# A helical minibinder against an FeS cluster biogenesis protein

The starting design is a 79-residue minibinder set against an FeS cluster biogenesis domain-containing protein from Thermoactinomycetaceae. All structures and binding effects described here are computed, and only experiments could confirm them.

Target sequence: MQVLISKEAEQAIQRKIPQESPAVLRLSATDDGCGCGATVLYEFNWDYPRPEDVQIPFYGFTLVYDPDSEVYFDPRVKIDYDPSRDSFTVHSDGQIYLMNIRL

Starting binder: QSVKERFLGEDLDLSEKMIEELAELWNELVDEYPELQDDKPKNSPQRLFQGLINAQQRGDKATAEKLFAELKEVVAAAQ

The binder's helix 3 lies along the target's C-terminal stretch, where Q46 and Q50 hydrogen-bond to the backbone of target M99, and N54 and Q57 to that of target I96. Binder A23 and F49 pack against the M99 side chain. From helix 2, N27 and D31 engage target R85, while Q37, in the following loop, meets target N100 and R102. Each variant is built on the incumbent, the best design so far, and compared with it.

## Helices 2 and 3 along the target's strands

The first variant combines N27G, F49M and Q57T and is a poorer predicted binder. The original side chains touch target R85 and N100, M99, and Q95 and I96, respectively. Glycine has no side chain to offer and threonine has less reach than glutamine, but the variant has no reliable pose in which to check either explanation.

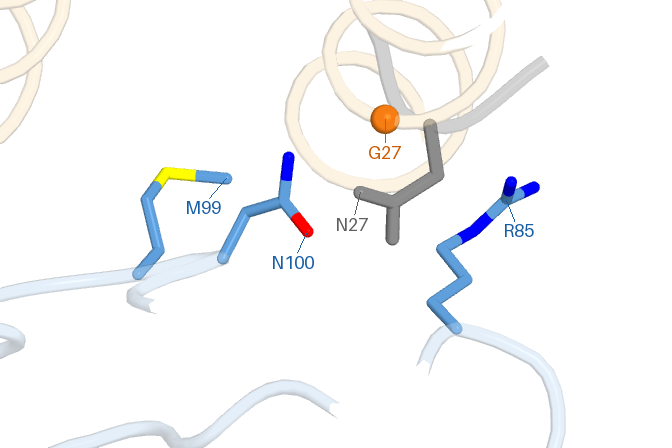
Binder substitution N27G near target R85, M99 and N100, with the old side chain in gray, the new in orange and target residues in blue. Only one of the repeated predictions is pictured each time, with dashes for its possible hydrogen bonds; the discussion ignores those that don't recur across predictions.

With R47S and F49R, predicted binding is greatly reduced. Binder R47 normally bonds to the backbone of target Y42 and pairs with target E43. Serine is probably too short for either role, and arginine at 49 brings charge to a nonpolar contact with target M99. The binder's placement becomes uncertain.

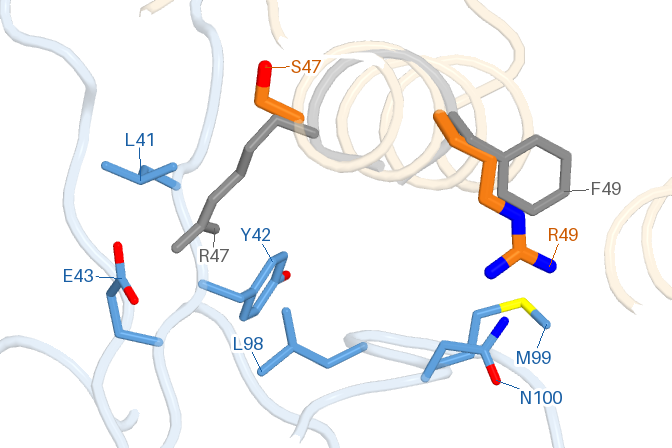
R47S and F49R, overlaid on the incumbent's pose, with target Y42, E43, L98 and M99.

D39H with N54D is computed to be unfavorable, again without a dependable pose. Binder D39 only grazes target I101, whereas N54 rests on target Y42 and bonds to the I96 backbone. Aspartate keeps asparagine's shape but cannot donate a hydrogen bond, which may matter here.

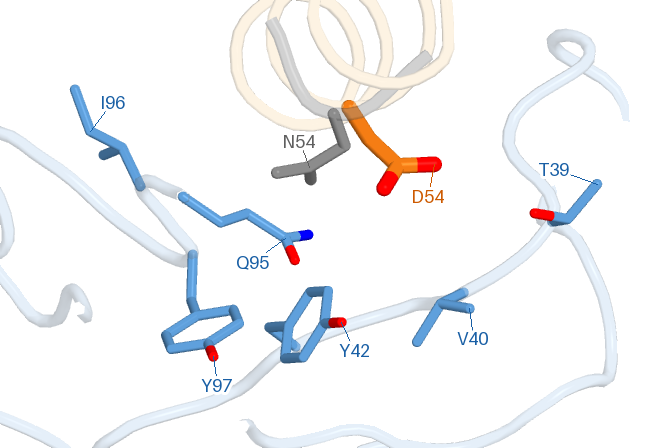
N54D beside target Y42, I96 and Y97.

The modelled interaction gets much weaker with R47V and N54S. Both shorten helix 3 side chains that contact target Y42, so lost reach is a plausible cause, though the complex is too uncertain to show it.

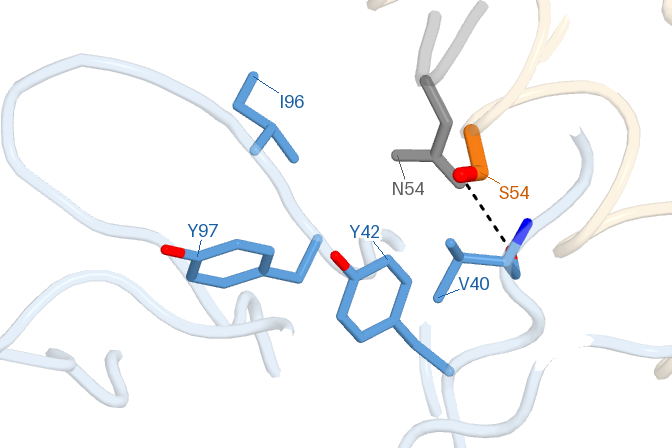
N54S with target V40, Y42, I96 and Y97.

Pairing N27I with N54Y also reduces predicted binding. Two small amides, hydrogen-bonded to target N100 and I96, give way to a hydrocarbon branch and a bulky ring. No trustworthy pose emerges, and their effects cannot be separated.

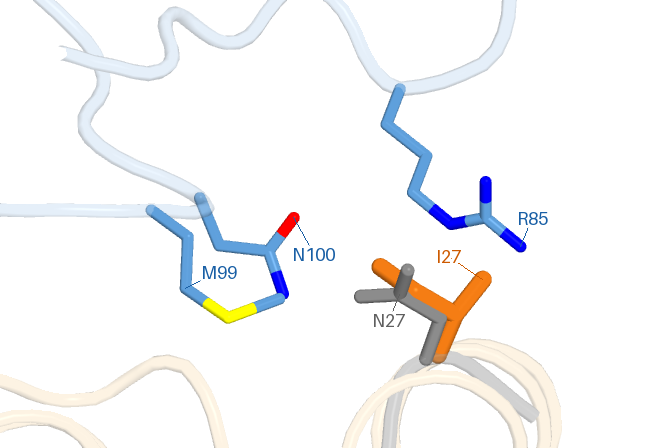
N27I, superimposed on the incumbent's pose, near target R85, M99 and N100.

A23M, Q50N and R58K together make a far better predicted binder, and all three are carried forward. Methionine reaches target I96 as well as M99, extending the nonpolar contact that alanine makes. N50 retains the bond to the target's M99 backbone, though it gives up packing on L98. K58 bonds to the backbone of target A38, in a region that arginine merely brushes. The binder's loop also engages more closely, with Q37 bonding to the backbone of target R85, and D39 contacting target I101 and R102. The gain belongs to the set as a whole.

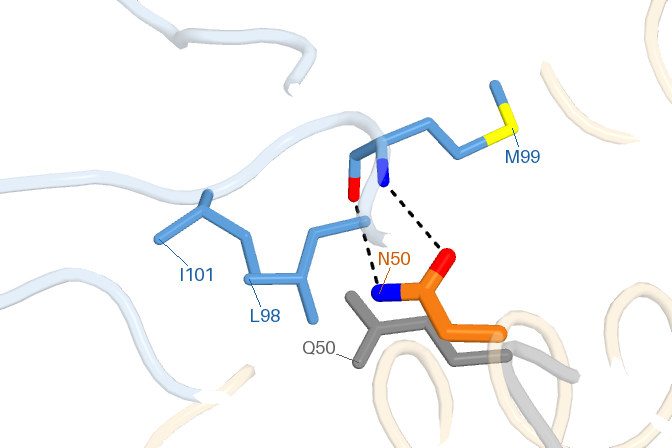
Q50N alongside target L98, M99 and I101.

## The connecting loop and the start of helix 3

On this new incumbent, K40H with F49E is computed to be strongly unfavorable. Histidine loses the bond that K40 makes to the backbone of target R102. Glutamate still lies against target M99, but a carboxylate is probably a poor substitute for an aromatic ring beside that nonpolar side chain.

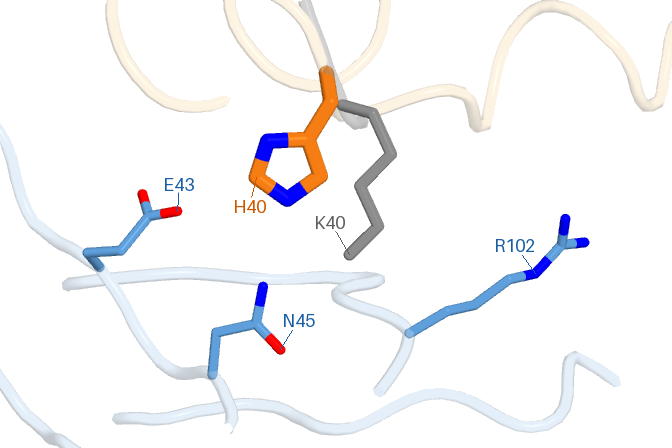
K40H near target E43, N45 and R102.

R47N and F49H give a much poorer predicted binder with no well-defined pose. Asparagine cannot form arginine's salt bridge to target E43, and histidine offers target M99 a smaller, more polar ring. Every replacement of binder F49 so far accompanies a loss, although none is tested alone.

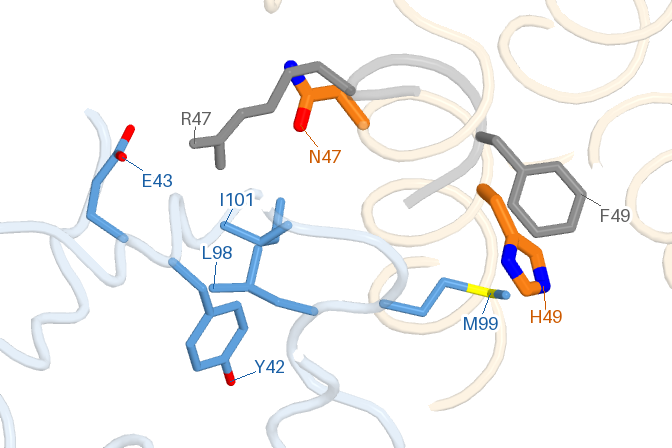
R47N and F49H, placed on the incumbent's pose, with target Y42, E43, L98 and M99.

Predicted binding falls sharply with D39Y, R47G and I53L. Binder I53 has only a marginal contact with target I96, so the other changes look more consequential: tyrosine adds bulk beside target I101 and R102, and glycine removes the side chain at 47 and may loosen the helix. This is inference, as the variant cannot be placed with confidence.

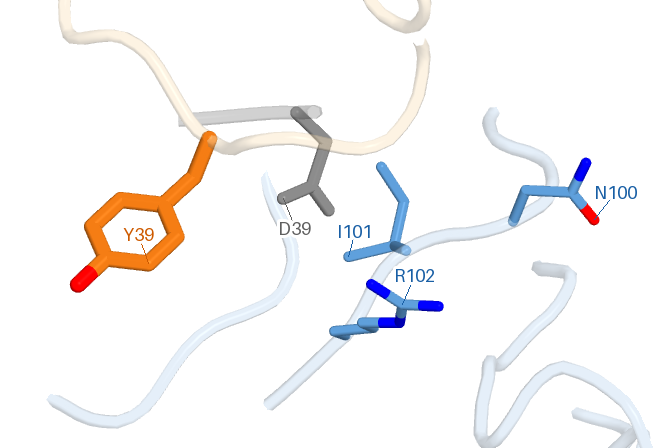
D39Y, mapped onto the incumbent's pose, beside target N100, I101 and R102.

M23I, N27V and Q37R leave predicted binding essentially unchanged. Isoleucine keeps target M99 but not I96, and valine only skims target R85 and M99. Position 37 trades its network with target R85, S87, N100 and R102 for a bond from its own backbone to R102. Binder N50 picks up packing on target L98, but the contacts do not really explain why so much loss is tolerated. The incumbent stays.

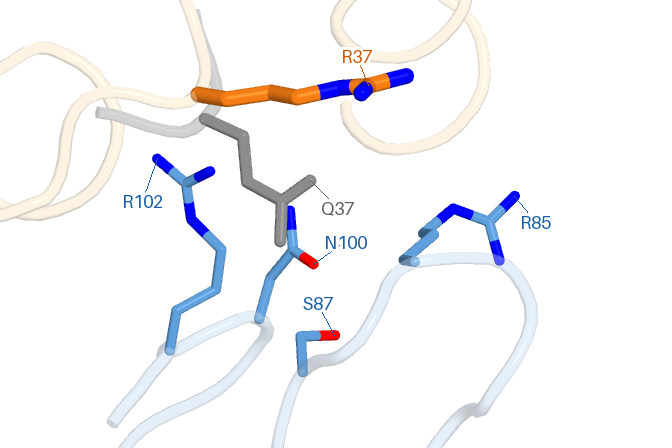
Q37R among target R85, S87, N100 and R102.

R47Q, N54E and K58Q are likewise computed to be about neutral and are not kept. The binder shifts: Q47 has no lasting contact, E54 lies against target T39 instead of bonding to the I96 and Y97 backbone, and Q58 leaves target A38 to graze Q95. The original contacts at 47 and 54 are thus dispensable in at least this altered pose.

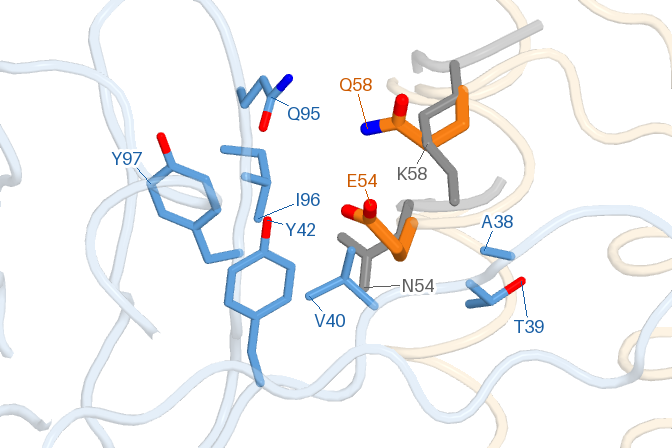
N54E and K58Q with target A38, T39, Y42, Q95, I96 and Y97.

Predicted binding is improved by D39N, R47M and G51R, and this variant becomes the incumbent. N39 preserves aspartate's contacts with target I101 and R102. M47 gives up the polar links to target Y42 and E43 and packs on target L98, as N50 now does too. R51 reaches target L41, which glycine does not. Added cover over these leucines plausibly outweighs the lost polar contacts, including the bond from binder K40 to target R102. Position 47 evidently can do without a charge.

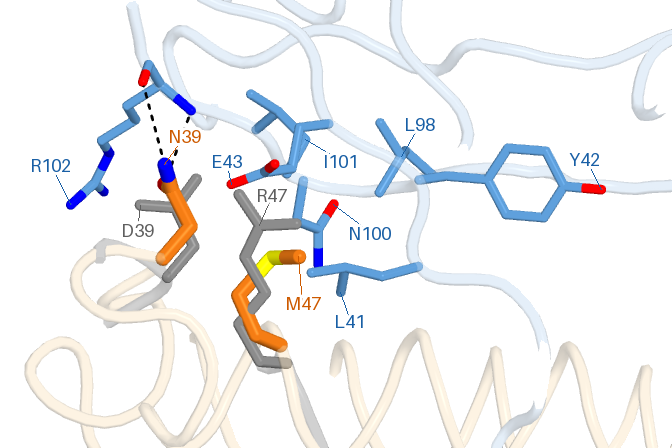
R47M and D39N with target Y42, E43, L98, I101 and R102.

With N39W and K58V, the modelled interaction gets far weaker and the binder adopts a different pose. Tryptophan leaves target I101 and R102 for a patch of P18, W46, D47 and Y48, while valine loses lysine's light touch on target T39 and V40. A large ring may not fit the original site at 39, consistent with the earlier histidine and tyrosine variants.

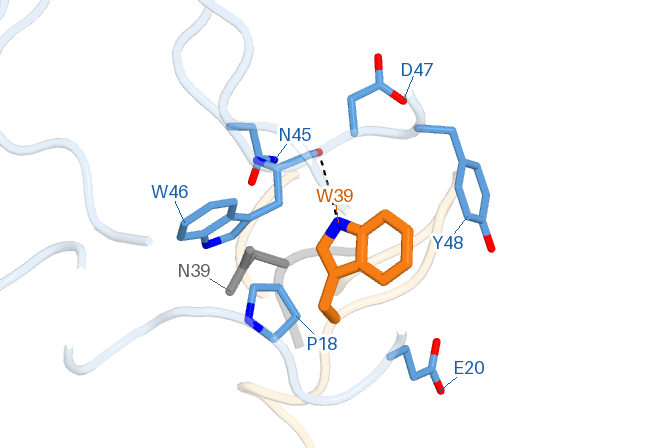
N39W near target P18, W46, D47 and Y48, with the previous binder overlaid on the new pose.

## Helix 2 and the R85–N100 patch

The variant carrying N27E, Q37Y and R51A is a poorer predicted binder. E27 forms a salt bridge with target R85, and binder D31 gains one with target R102, yet neither E27 nor Y37 keeps a hydrogen bond to target N100. Alanine cannot reach target L41. Along helix 3, M47 leaves target L98 and N54 loses its bonds to the target backbone. The new charge pairs apparently do not compensate.

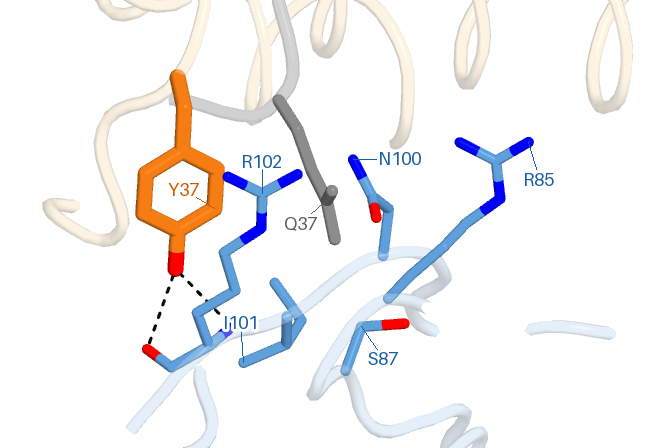
Q37Y next to target R85, N100 and R102.

V30I with P41G is computed to be favorable, and both are retained. Isoleucine's extra carbon lets position 30 pack against target N100, where valine makes no stable contact. Neither proline nor glycine at 41 steadily touches the target, so any effect there probably comes through the loop's shape or flexibility. The new packing is the visible change, but either substitution could contribute.

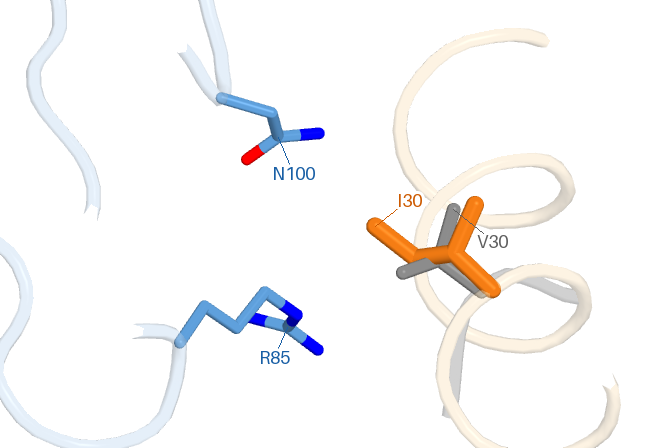
V30I with target R85 and N100.

Predicted binding is heavily reduced by N27Y, D31Y and Q57S. Y27 spreads over target R85, M99 and N100 without asparagine's hydrogen bond, and Y31 forfeits the R85 salt bridge. S57 touches target Q95 but loses I96. Binder Q37 also loses its hold on target N100, perhaps crowded out by the new rings. Fresh contacts from binder I53, N54 and K58 around target Q95 and I96 do not offset these losses.

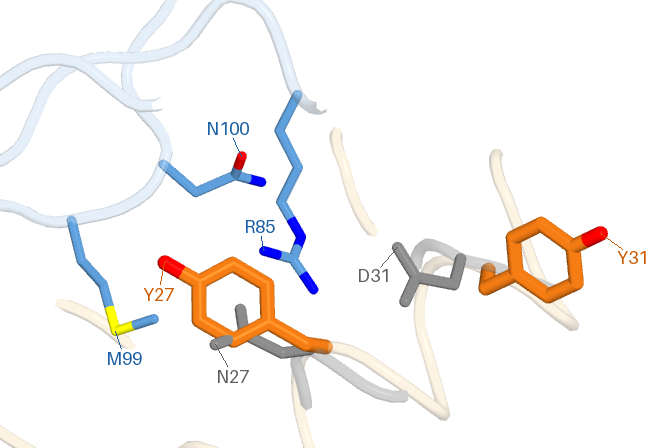
N27Y and D31Y facing target R85, M99 and N100.

N27W, D31E and R51K also make the modelled interaction much weaker. Tryptophan maintains packing on target R85 and a hydrogen bond to N100, but E31 loses the R85 salt bridge despite keeping its charge. K51 moves from target L41 to T39 and pairs with target D32. Binder Q37 and N50 lose packing, and N54 loses its bond to the backbone of target I96. Preserving charge seems insufficient when the geometry changes.

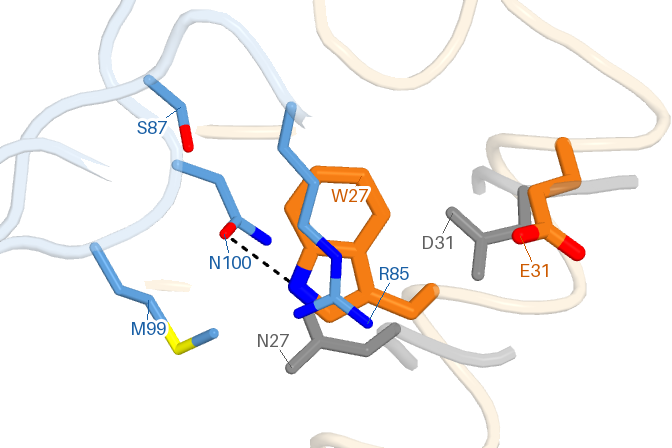
N27W and D31E with target R85, S87, M99 and N100.

## The resulting interface

The best design overall is the V30I and P41G variant, which also carries A23M, D39N, R47M, Q50N, G51R and R58K. It is a far better predicted binder than the start, with a confidently modelled interface.

Final binder: QSVKERFLGEDLDLSEKMIEELMELWNELIDEYPELQDNKGKNSPQMLFNRLINAQQKGDKATAEKLFAELKEVVAAAQ

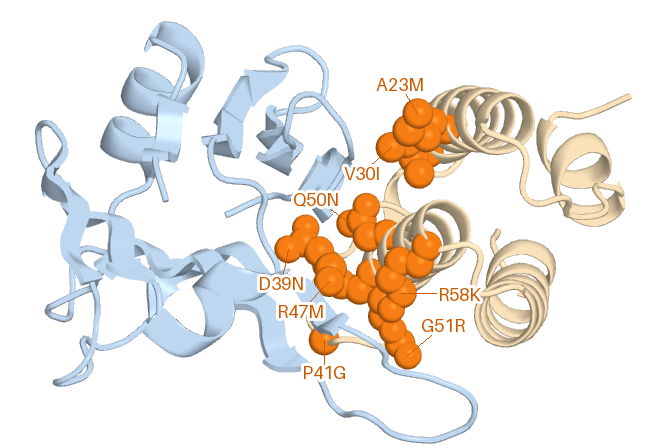
The whole final complex, with the target in pale blue, the binder in pale orange and side chains that differ from the start as orange spheres.

The predictions favor a binder that satisfies the target's backbone from I96 to M99 while covering the nonpolar side chains nearby. Amides at binder Q46, N50, N54 and Q57 supply the hydrogen bonds. M23 and F49 cover target M99, M47 covers target L98, and the long R51 side chain reaches target L41, with K58 bonding to the backbone of target A38.

Around target R85 and N100–R102, the favored arrangement is compact and mostly polar: amides at binder 27, 37 and 39, aspartate at 31, and isoleucine at 30, introduced together with glycine at 41.

The predictions disfavor aromatic bulk at binder 27, 31 and 39, charged or polar replacements for F49, and short side chains at 47, 51 and 57. Extra salt bridges appear not to be worth lost packing and backbone bonds. Because every variant changes several residues, these preferences are inferred from combinations, and no single substitution has a demonstrated effect of its own.